# Fitting a helical minibinder to peflin

A protein surface that mixes greasy and polar groups asks two things of a binder: cover the hydrocarbon, and leave no buried polar group without a partner. This site on peflin from Anaeramoeba poses that problem, with phenylalanines and methionines lying among glutamines and charged residues on a mostly helical surface.

The target sequence: MQQQQQQQQQMFLQLQMWFQAVDTDKSGLVEPEELVRALSQGGYKFSISTASLLIKMFDQNKKGAVNFQEFIPLYQFITQMQQSFYNVDRDKGGTIDFNELATALQYSGFQFPPNVVQELAKRFGKNGQILLDGWISLCAFLGHVRTLFVYYDTDKDGRITLDFNSFVMLAAMLQ

The starting binder, 65 residues long: GAAAIAEDVREFIRRARATSSLRERMRLSWLVQQYYGAYQLAAEDDDDEDETEEIEQLTLDFFLQ

Predicted complex (target, then binder):
């Protein structure tokens, strides 16, 4: 018996039901406003800007929304990043500091020097503290950055060389 | 190109399924999504529709486990 196939079918049906609940206008697409409302009902206080970054990371057709196939990895991403946040939030106060942020990034596969971590903390945190919303935004942003970097790093040497036009294109796609 | 990224996606999936480390599985899962995103960008002009559907289904199955 293929228990994995039965478990996949159960997960697929549960995600389909959740997608339908999130897709309140029944367009077959989940937009940032729908994602914010659905996650708020689940106890997550995510901003529109965080929802927009999540959609941008998974929206490969640049529709401003995600379909069901794109929603599946988006859902898994949120649950995984939430777990990472809780694993480094030692006092369970709902915030992480600069050192905890560096640790969480390292566990996620990013070994940044302190000046890079500091710039990320400035953009995604407030007063030296990062909330879950800021952490999710940061992860979505970094995921999108790596997607684009991998696309441009055609010889896989960990470096890209861009002329000005390519740099403008990259910057526009990151917006 | 697209074929090289597809090989990376397959390798990350294989490694994520082989490891007993939760931390490593989560790291590899994130790489799968990032590389799949890059694959989709690279494959937009590619005529290999069979590989595109295979990678899409493999990635979907991976995230549903």
């Amino acid at each position: 018996m293929q228990q994995q196939q039965q478990q996949q079918q159960q997960m697929f049906l549960q995600l389909q039901m959740w997608f339908q609940a999130v897709d309140t206008d029944k367009s077959g697409l989940v937009e940032p406003e729908e994602l914010v409302r659905a996650l708020s009902q689940g106890g997550y206080k995510f901003s529109i800007s965080t929802a927009s970054l999540l959609i941008k990371m998974f929206d490969q057709n640049k529709k401003g929304a995600v379909n069901f196939q794109e929603f599946i990895p988006l859902y898994q991403f949120i649950t995984q990043m939430q777990q990472s946040f809780y694993n480094v939030d030692r006092d369970k106060g709902g915030t992480i500091d600069f050192n905890e942020l560096a640790t969480a990034l390292q566990y996620s596969g990013f070994q940044f020097p302190p000046n890079v971590v500091q710039e990320l903390a400035k953009r995604f945190g407030k007063n030296g503290q990062i909330l879950l919303d800021g952490w999710i935004s940061l992860c979505a942003f970094l995921g999108h950055v790596r997607t684009l970097f991998v696309y441009y790093d055609t010889d896989k040497d960990g470096r890209i060389t861009l002329d000005f036009n390519s740099f403008v294109m990259l910057a526009a796609m990151l917006q | 190109g697209a074929a090289a990224i597809a090989e990376d996606v397959r390798e990350f999936i294989r490694r994520a399924r082989a490891t007993s480390s939760l931390r490593e599985r989560m790291r590899l899962s994130w790489l799968v999504q990032q590389y799949y995103g890059a694959y989709q960008l690279a494959a937009e002009d590619d005529d290999d529709e069979d590989e595109t559907e295979e990678i899409e289904q493999l990635t979907l199955d991976f995230f549903l486990q």

The binder's second helix makes most of the contact, with help from the third and a salt bridge from the first. All structures and outcomes here are computed, not measured. Each mutant is built on the best design so far and compared with it.

## Arg23 to Phe

The binder's Arg23, in helix 2, rests against the target's Tyr107. With Phe there, predicted affinity falls below that of the starting design. The mutant has no reliable placement on the target, so we can only infer that this spot prefers a flexible, charged chain to a rigid ring.

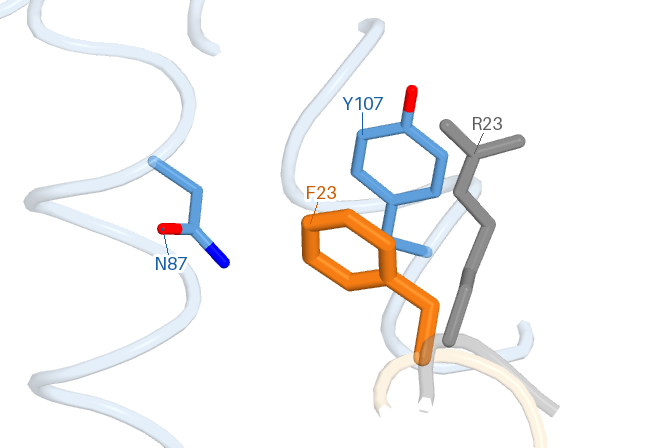
Arg23 to Phe near target Asn87 and Tyr107, with the old side chain gray, the new one orange and target residues blue. These views use one predicted model apiece and draw its polar contacts as dashes; only those that persist from model to model count as bonds in the text.

## Met26 to Asn and Phe63 to Leu

Met26 in helix 2 touches the target's Gln80, while Phe63 in helix 3 covers Pro73 and Gln76 and makes a backbone hydrogen bond with the latter. In the prediction, the pair appears to compromise binding. No clear pose emerges. Both mutations remove nonpolar surface, and either could be responsible.

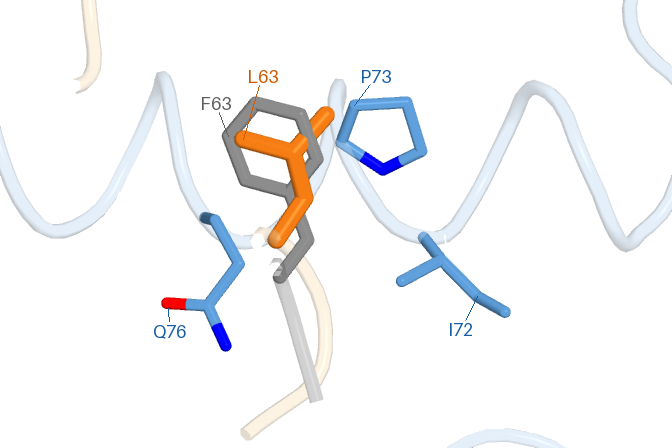
Phe63 to Leu, overlaid on the earlier pose, with target Ile72, Pro73 and Gln76.

## Gln65 to Ser

Gln65, at the binder's tail, has no lasting contact with peflin. Swap in Ser and the binder is expected to bind about as before. Ser only grazes the target's Gln4 and Gln8, probably too lightly to matter.

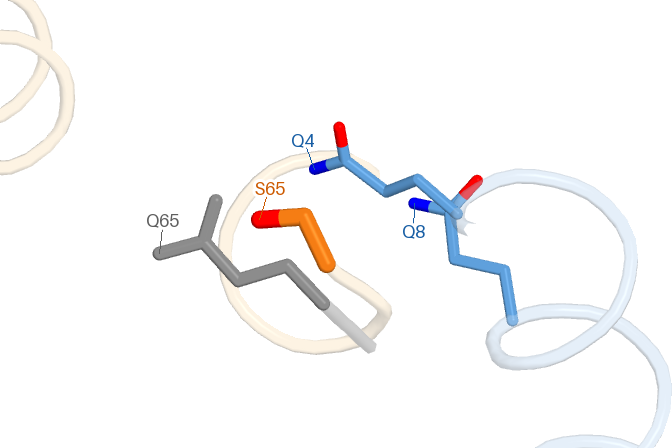
Gln65 to Ser beside target Gln4 and Gln8.

## Leu60 to Met

Leu60 in helix 3 just brushes the target's Gln69 and Ile72. The modelled interaction is essentially unaffected by Met. It settles more fully against both residues, but extra contact alone evidently need not help. The starting design remains our reference.

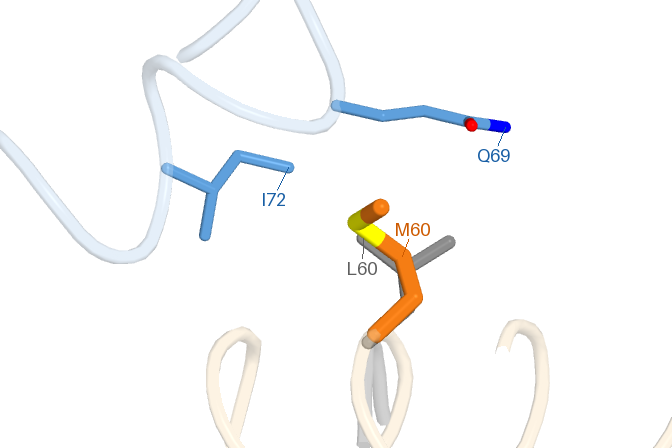
Leu60 to Met with target Gln69 and Ile72.

## Asp8 to His and Leu60 to Phe

Asp8 in helix 1 forms a salt bridge with the target's Lys156, and Leu60 skims Gln69 and Ile72. Computed affinity after both mutations stands below that of the best design so far. The pose is uncertain. Losing the negative charge could explain the drop, as could crowding by the ring.

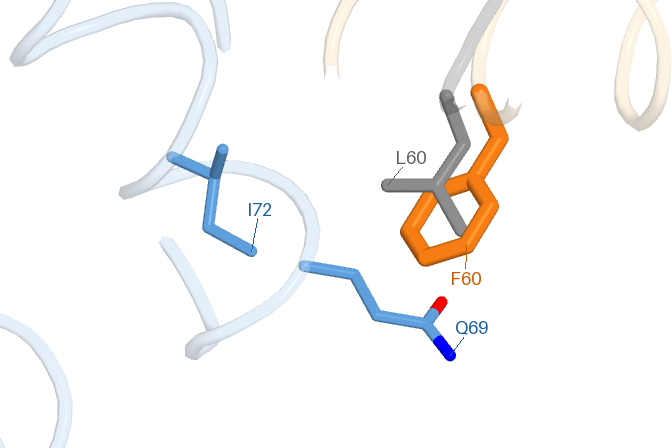
Leu60 to Phe with target Gln69 and Ile72.

## Ser29 to Phe and Ala42 to Val

In helix 2, Ser29 makes glancing contact with the target's Gln80 and Ala42 lies against Tyr151. Together, these mutations are predicted to weaken binding. The complex is poorly defined. Both add bulk, and branched Val suits a helix less well than Ala, but their effects cannot be separated.

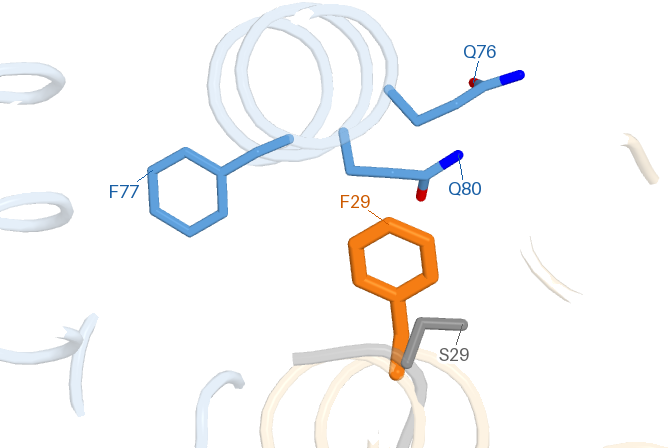
Ser29 to Phe near target Gln76, Phe77 and Gln80.

## Ala38 to Arg

Ala38 in helix 2 nestles among the target's Thr147, Val150 and Tyr151. Put Arg there and the modelled binder ends up much weaker. It finds no convincing pose, probably because a space suited to a methyl group cannot take a long, charged chain.

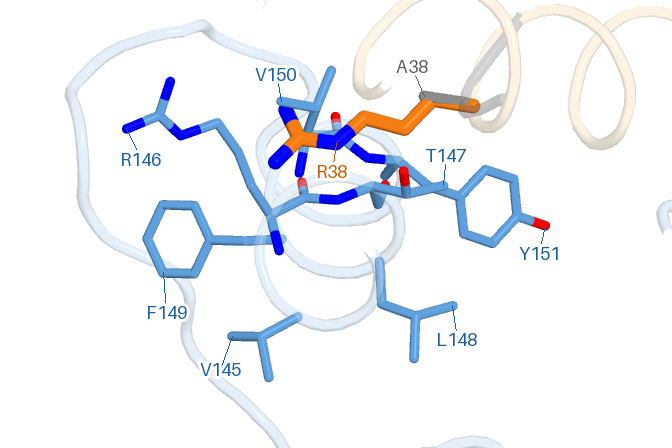
Ala38 to Arg, overlaid on the earlier pose, with target residues including Thr147, Val150 and Tyr151.

## Trp30 to Phe and Glu44 to Phe

Trp30 in helix 2 occupies a pocket lined by the target's Phe77, Met81, Ser108, Phe110, Cys139 and Gly143. Glu44, further along, has no steady partner. The predicted interaction benefits, and we carry both mutations forward.

Phe30 keeps most of the pocket contacts, reaching Met57 in place of Met81, and the binder's Met26 picks up Ser84. Phe44 stays clear of the target. A better fit for the smaller ring is plausible, though neither mutation is tested alone.

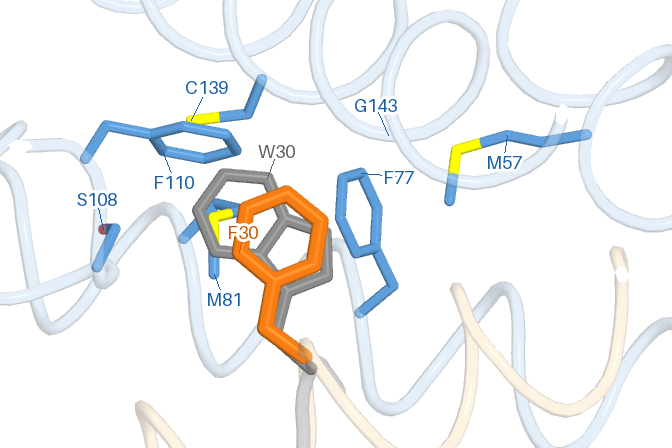
Trp30 to Phe among target Met57, Phe77, Met81, Ser108, Phe110, Cys139 and Gly143.

## Gln34 to Trp and Glu56 to Arg

Gln34 in helix 2 lies against the target's Gly143 and hydrogen bonds to Arg146, with a backbone bond to Thr147. Glu56 in helix 3 grazes Gln69. Predicted affinity for this mutant is far below that of the best design so far. No dependable pose results. Trp may be too large for this polar niche, though the charge reversal at 56 could also contribute.

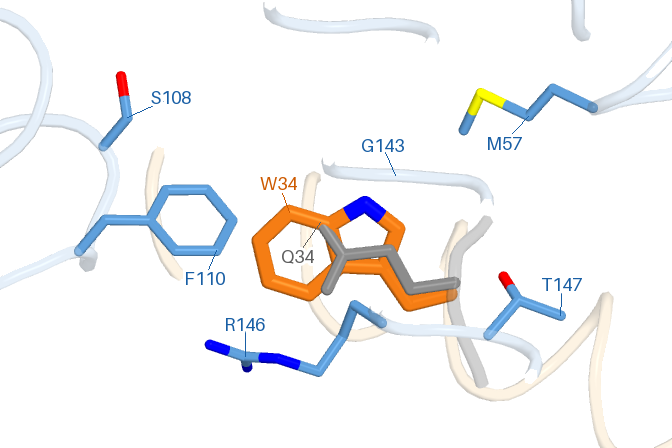
Gln34 to Trp near target Gly143, Arg146 and Thr147.

## Gln40 to Leu

Gln40 in helix 2 leans on the target's Gln60, a loop residue. Computationally, Leu appears to be neutral. It keeps that contact, suggesting that an amide is dispensable here, and the mutation is set aside.

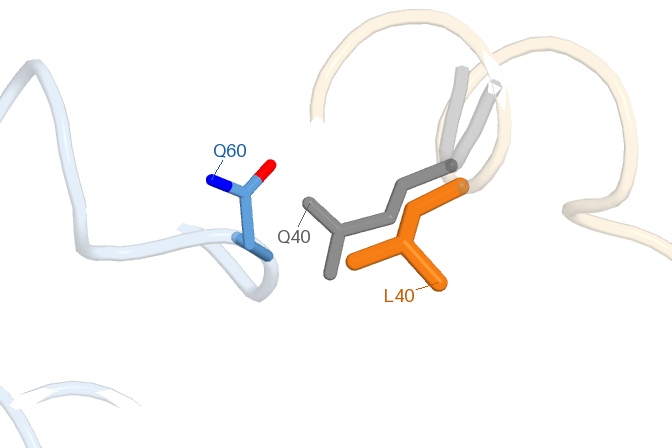
Gln40 to Leu beside target Gln60.

## Gln40 to Tyr

Starting again from Gln40 and its contact with the target's Gln60, we try Tyr. The binder is expected to end up far weaker. Its placement becomes doubtful, and since Leu is tolerated, the ring's size or rigidity is the likely problem.

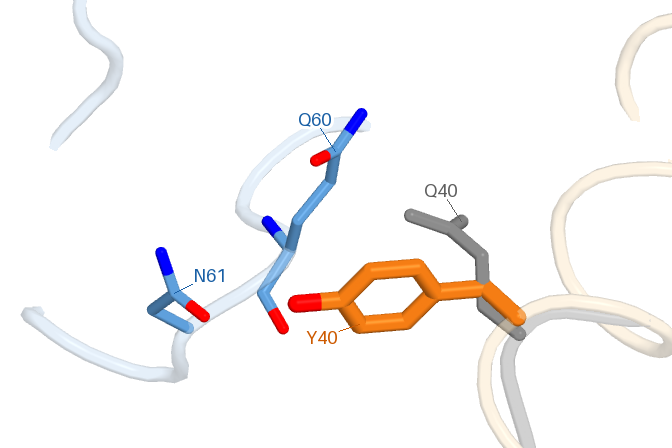
Gln40 to Tyr, overlaid on the earlier pose, with target Gln60 and Asn61.

## Gln33 to Ile and Gln40 to Leu

Gln33 in helix 2 touches the target's Phe58, and Gln40 touches Gln60. With both replaced, the modelled interaction suffers. There is no trustworthy pose to explain why. Leu40 is neutral alone, so the cause could be Ile33 or the combination.

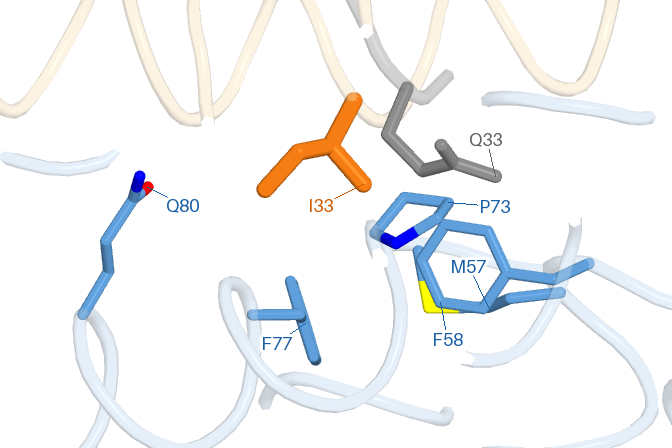
Gln33 to Ile near target Met57, Phe58, Pro73, Phe77 and Gln80.

## Gln33 to Ile

Now only Gln33, the neighbor of the target's Phe58, changes. Predicted affinity stands above that of the best design so far, and Ile33 is kept. It contacts Met57 and Phe77 as well as Phe58, a greasy patch that presumably prefers hydrocarbon to an amide. The contacts do not explain why adding Leu40 reverses the predicted gain.

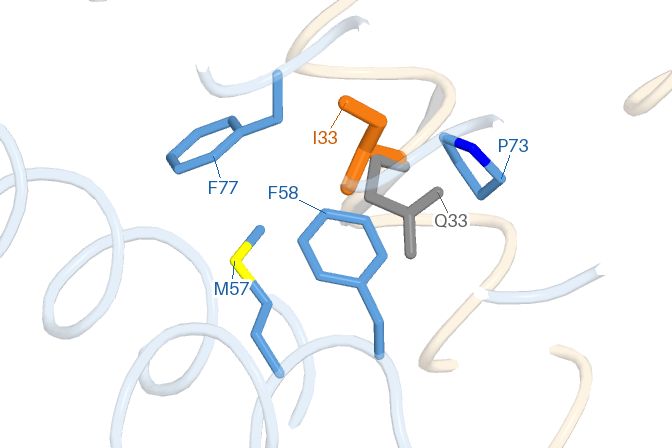
Gln33 to Ile with target Met57, Phe58, Pro73 and Phe77.

## Phe30 to His and Ala42 to Arg

Phe30 fills the pocket around the target's Met57, Phe77 and Phe110, while Ala42 meets Tyr151. In the model, this pair appears to compromise binding severely. The pose is unresolved. His may be too polar for the pocket, or Arg too large beside Tyr151, or both.

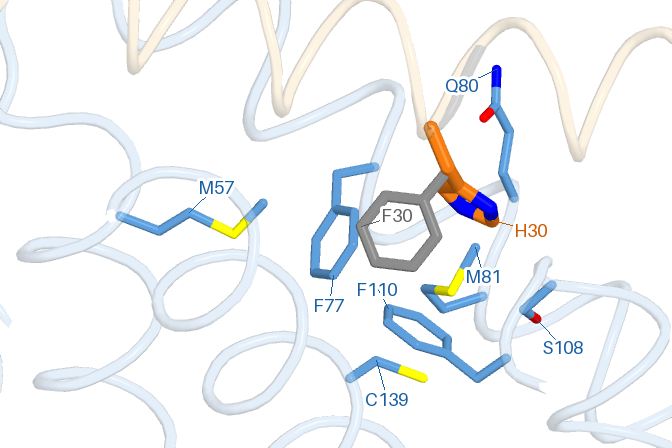
Phe30 to His, overlaid on the earlier pose, with target residues including Met57, Phe77, Met81 and Phe110.

## Gln34 to Asn

Gln34 contacts the target's Gly143, Arg146 and Thr147. Shorten it to Asn and the binder is predicted to be much stronger, so this becomes the best design so far.

Asn34 preserves the existing hydrogen bonds and adds one to the backbone of Gly143, while the binder's Arg27 regains contact with Ser108. Removing one methylene seems to put the amide at the right distance from the target's main chain.

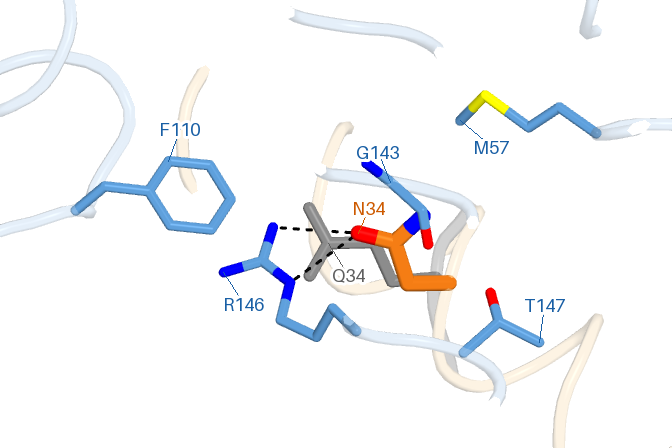
Gln34 to Asn with target residues including Gly143, Arg146 and Thr147.

## Ile33 to Phe

Ile33 sits against the target's Met57, Phe58 and Phe77. With Phe, the computed interaction suffers badly. The ring reaches Pro73 and Gln76 but leaves Met57. Elsewhere, the binder's Phe30 also loses Met57, and its Leu64 loses Phe12. The larger side chain probably nudges the binder out of its seat.

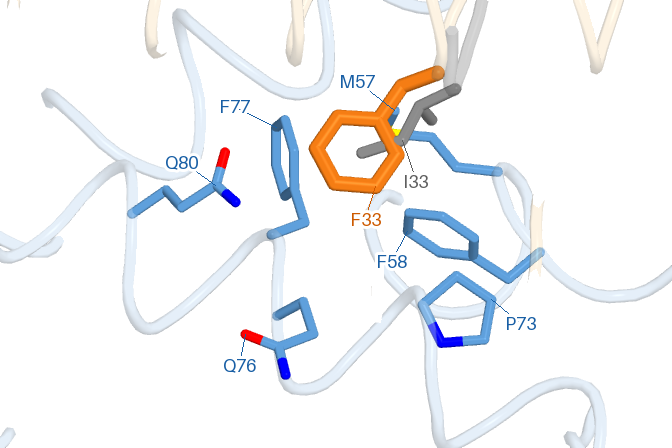
Ile33 to Phe with target Met57, Phe58, Pro73, Gln76, Phe77 and Gln80.

## Phe30 to Tyr

Phe30's pocket includes the target's Phe77, Phe110, Cys139 and Gly143. Predicted affinity with Tyr stands about level with the best design so far, and Phe stays. Tyr30 hydrogen bonds to the backbone of Cys139 and Gly143, while the binder's Arg27 loses Ser108. The new bonds may merely repay the cost of burying a hydroxyl.

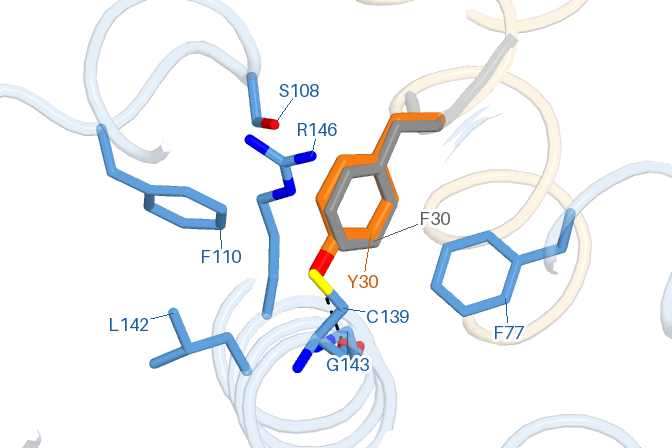
Phe30 to Tyr with target residues including Phe77, Phe110, Cys139 and Gly143.

## What peflin wants from a binder

The best design overall carries Trp30 to Phe, Gln33 to Ile, Gln34 to Asn and Glu44 to Phe. Its interface is confidently modelled, and its predicted binding is far better than at the start.

The final sequence: GAAAIAEDVREFIRRARATSSLRERMRLSFLVINYYGAYQLAAFDDDDEDETEEIEQLTLDFFLQ

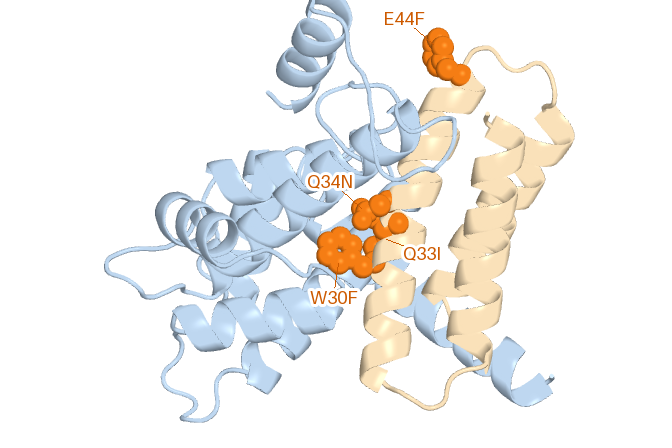
The final complex, with peflin pale blue, the binder pale orange and the changed side chains as orange spheres.

The predictions favor a closely fitted helix 2. Binder position 30 suits Phe or Tyr in the pocket between the target's Phe77 and Phe110. Position 33 favors compact, nonpolar Ile against Met57 and Phe58, and position 34 a short amide that can bond to Gly143 and Arg146. Small Ala fits at 38, and is the safer choice at 42, beside Tyr151.

Around that core, the favored design retains Arg23 against Tyr107, the salt bridge from Asp8 to Lys156, and Phe63 and Leu64 over the target's Pro73 and Phe12, though only Arg23 is tested alone. Positions 60 and 65 tolerate conservative changes.

The predictions argue against aromatic rings at 23, 33 and 40, against Arg at 38, and against assuming that individually acceptable mutations will combine well. Here, matching a side chain's length and shape to its space appears to matter more than adding contact.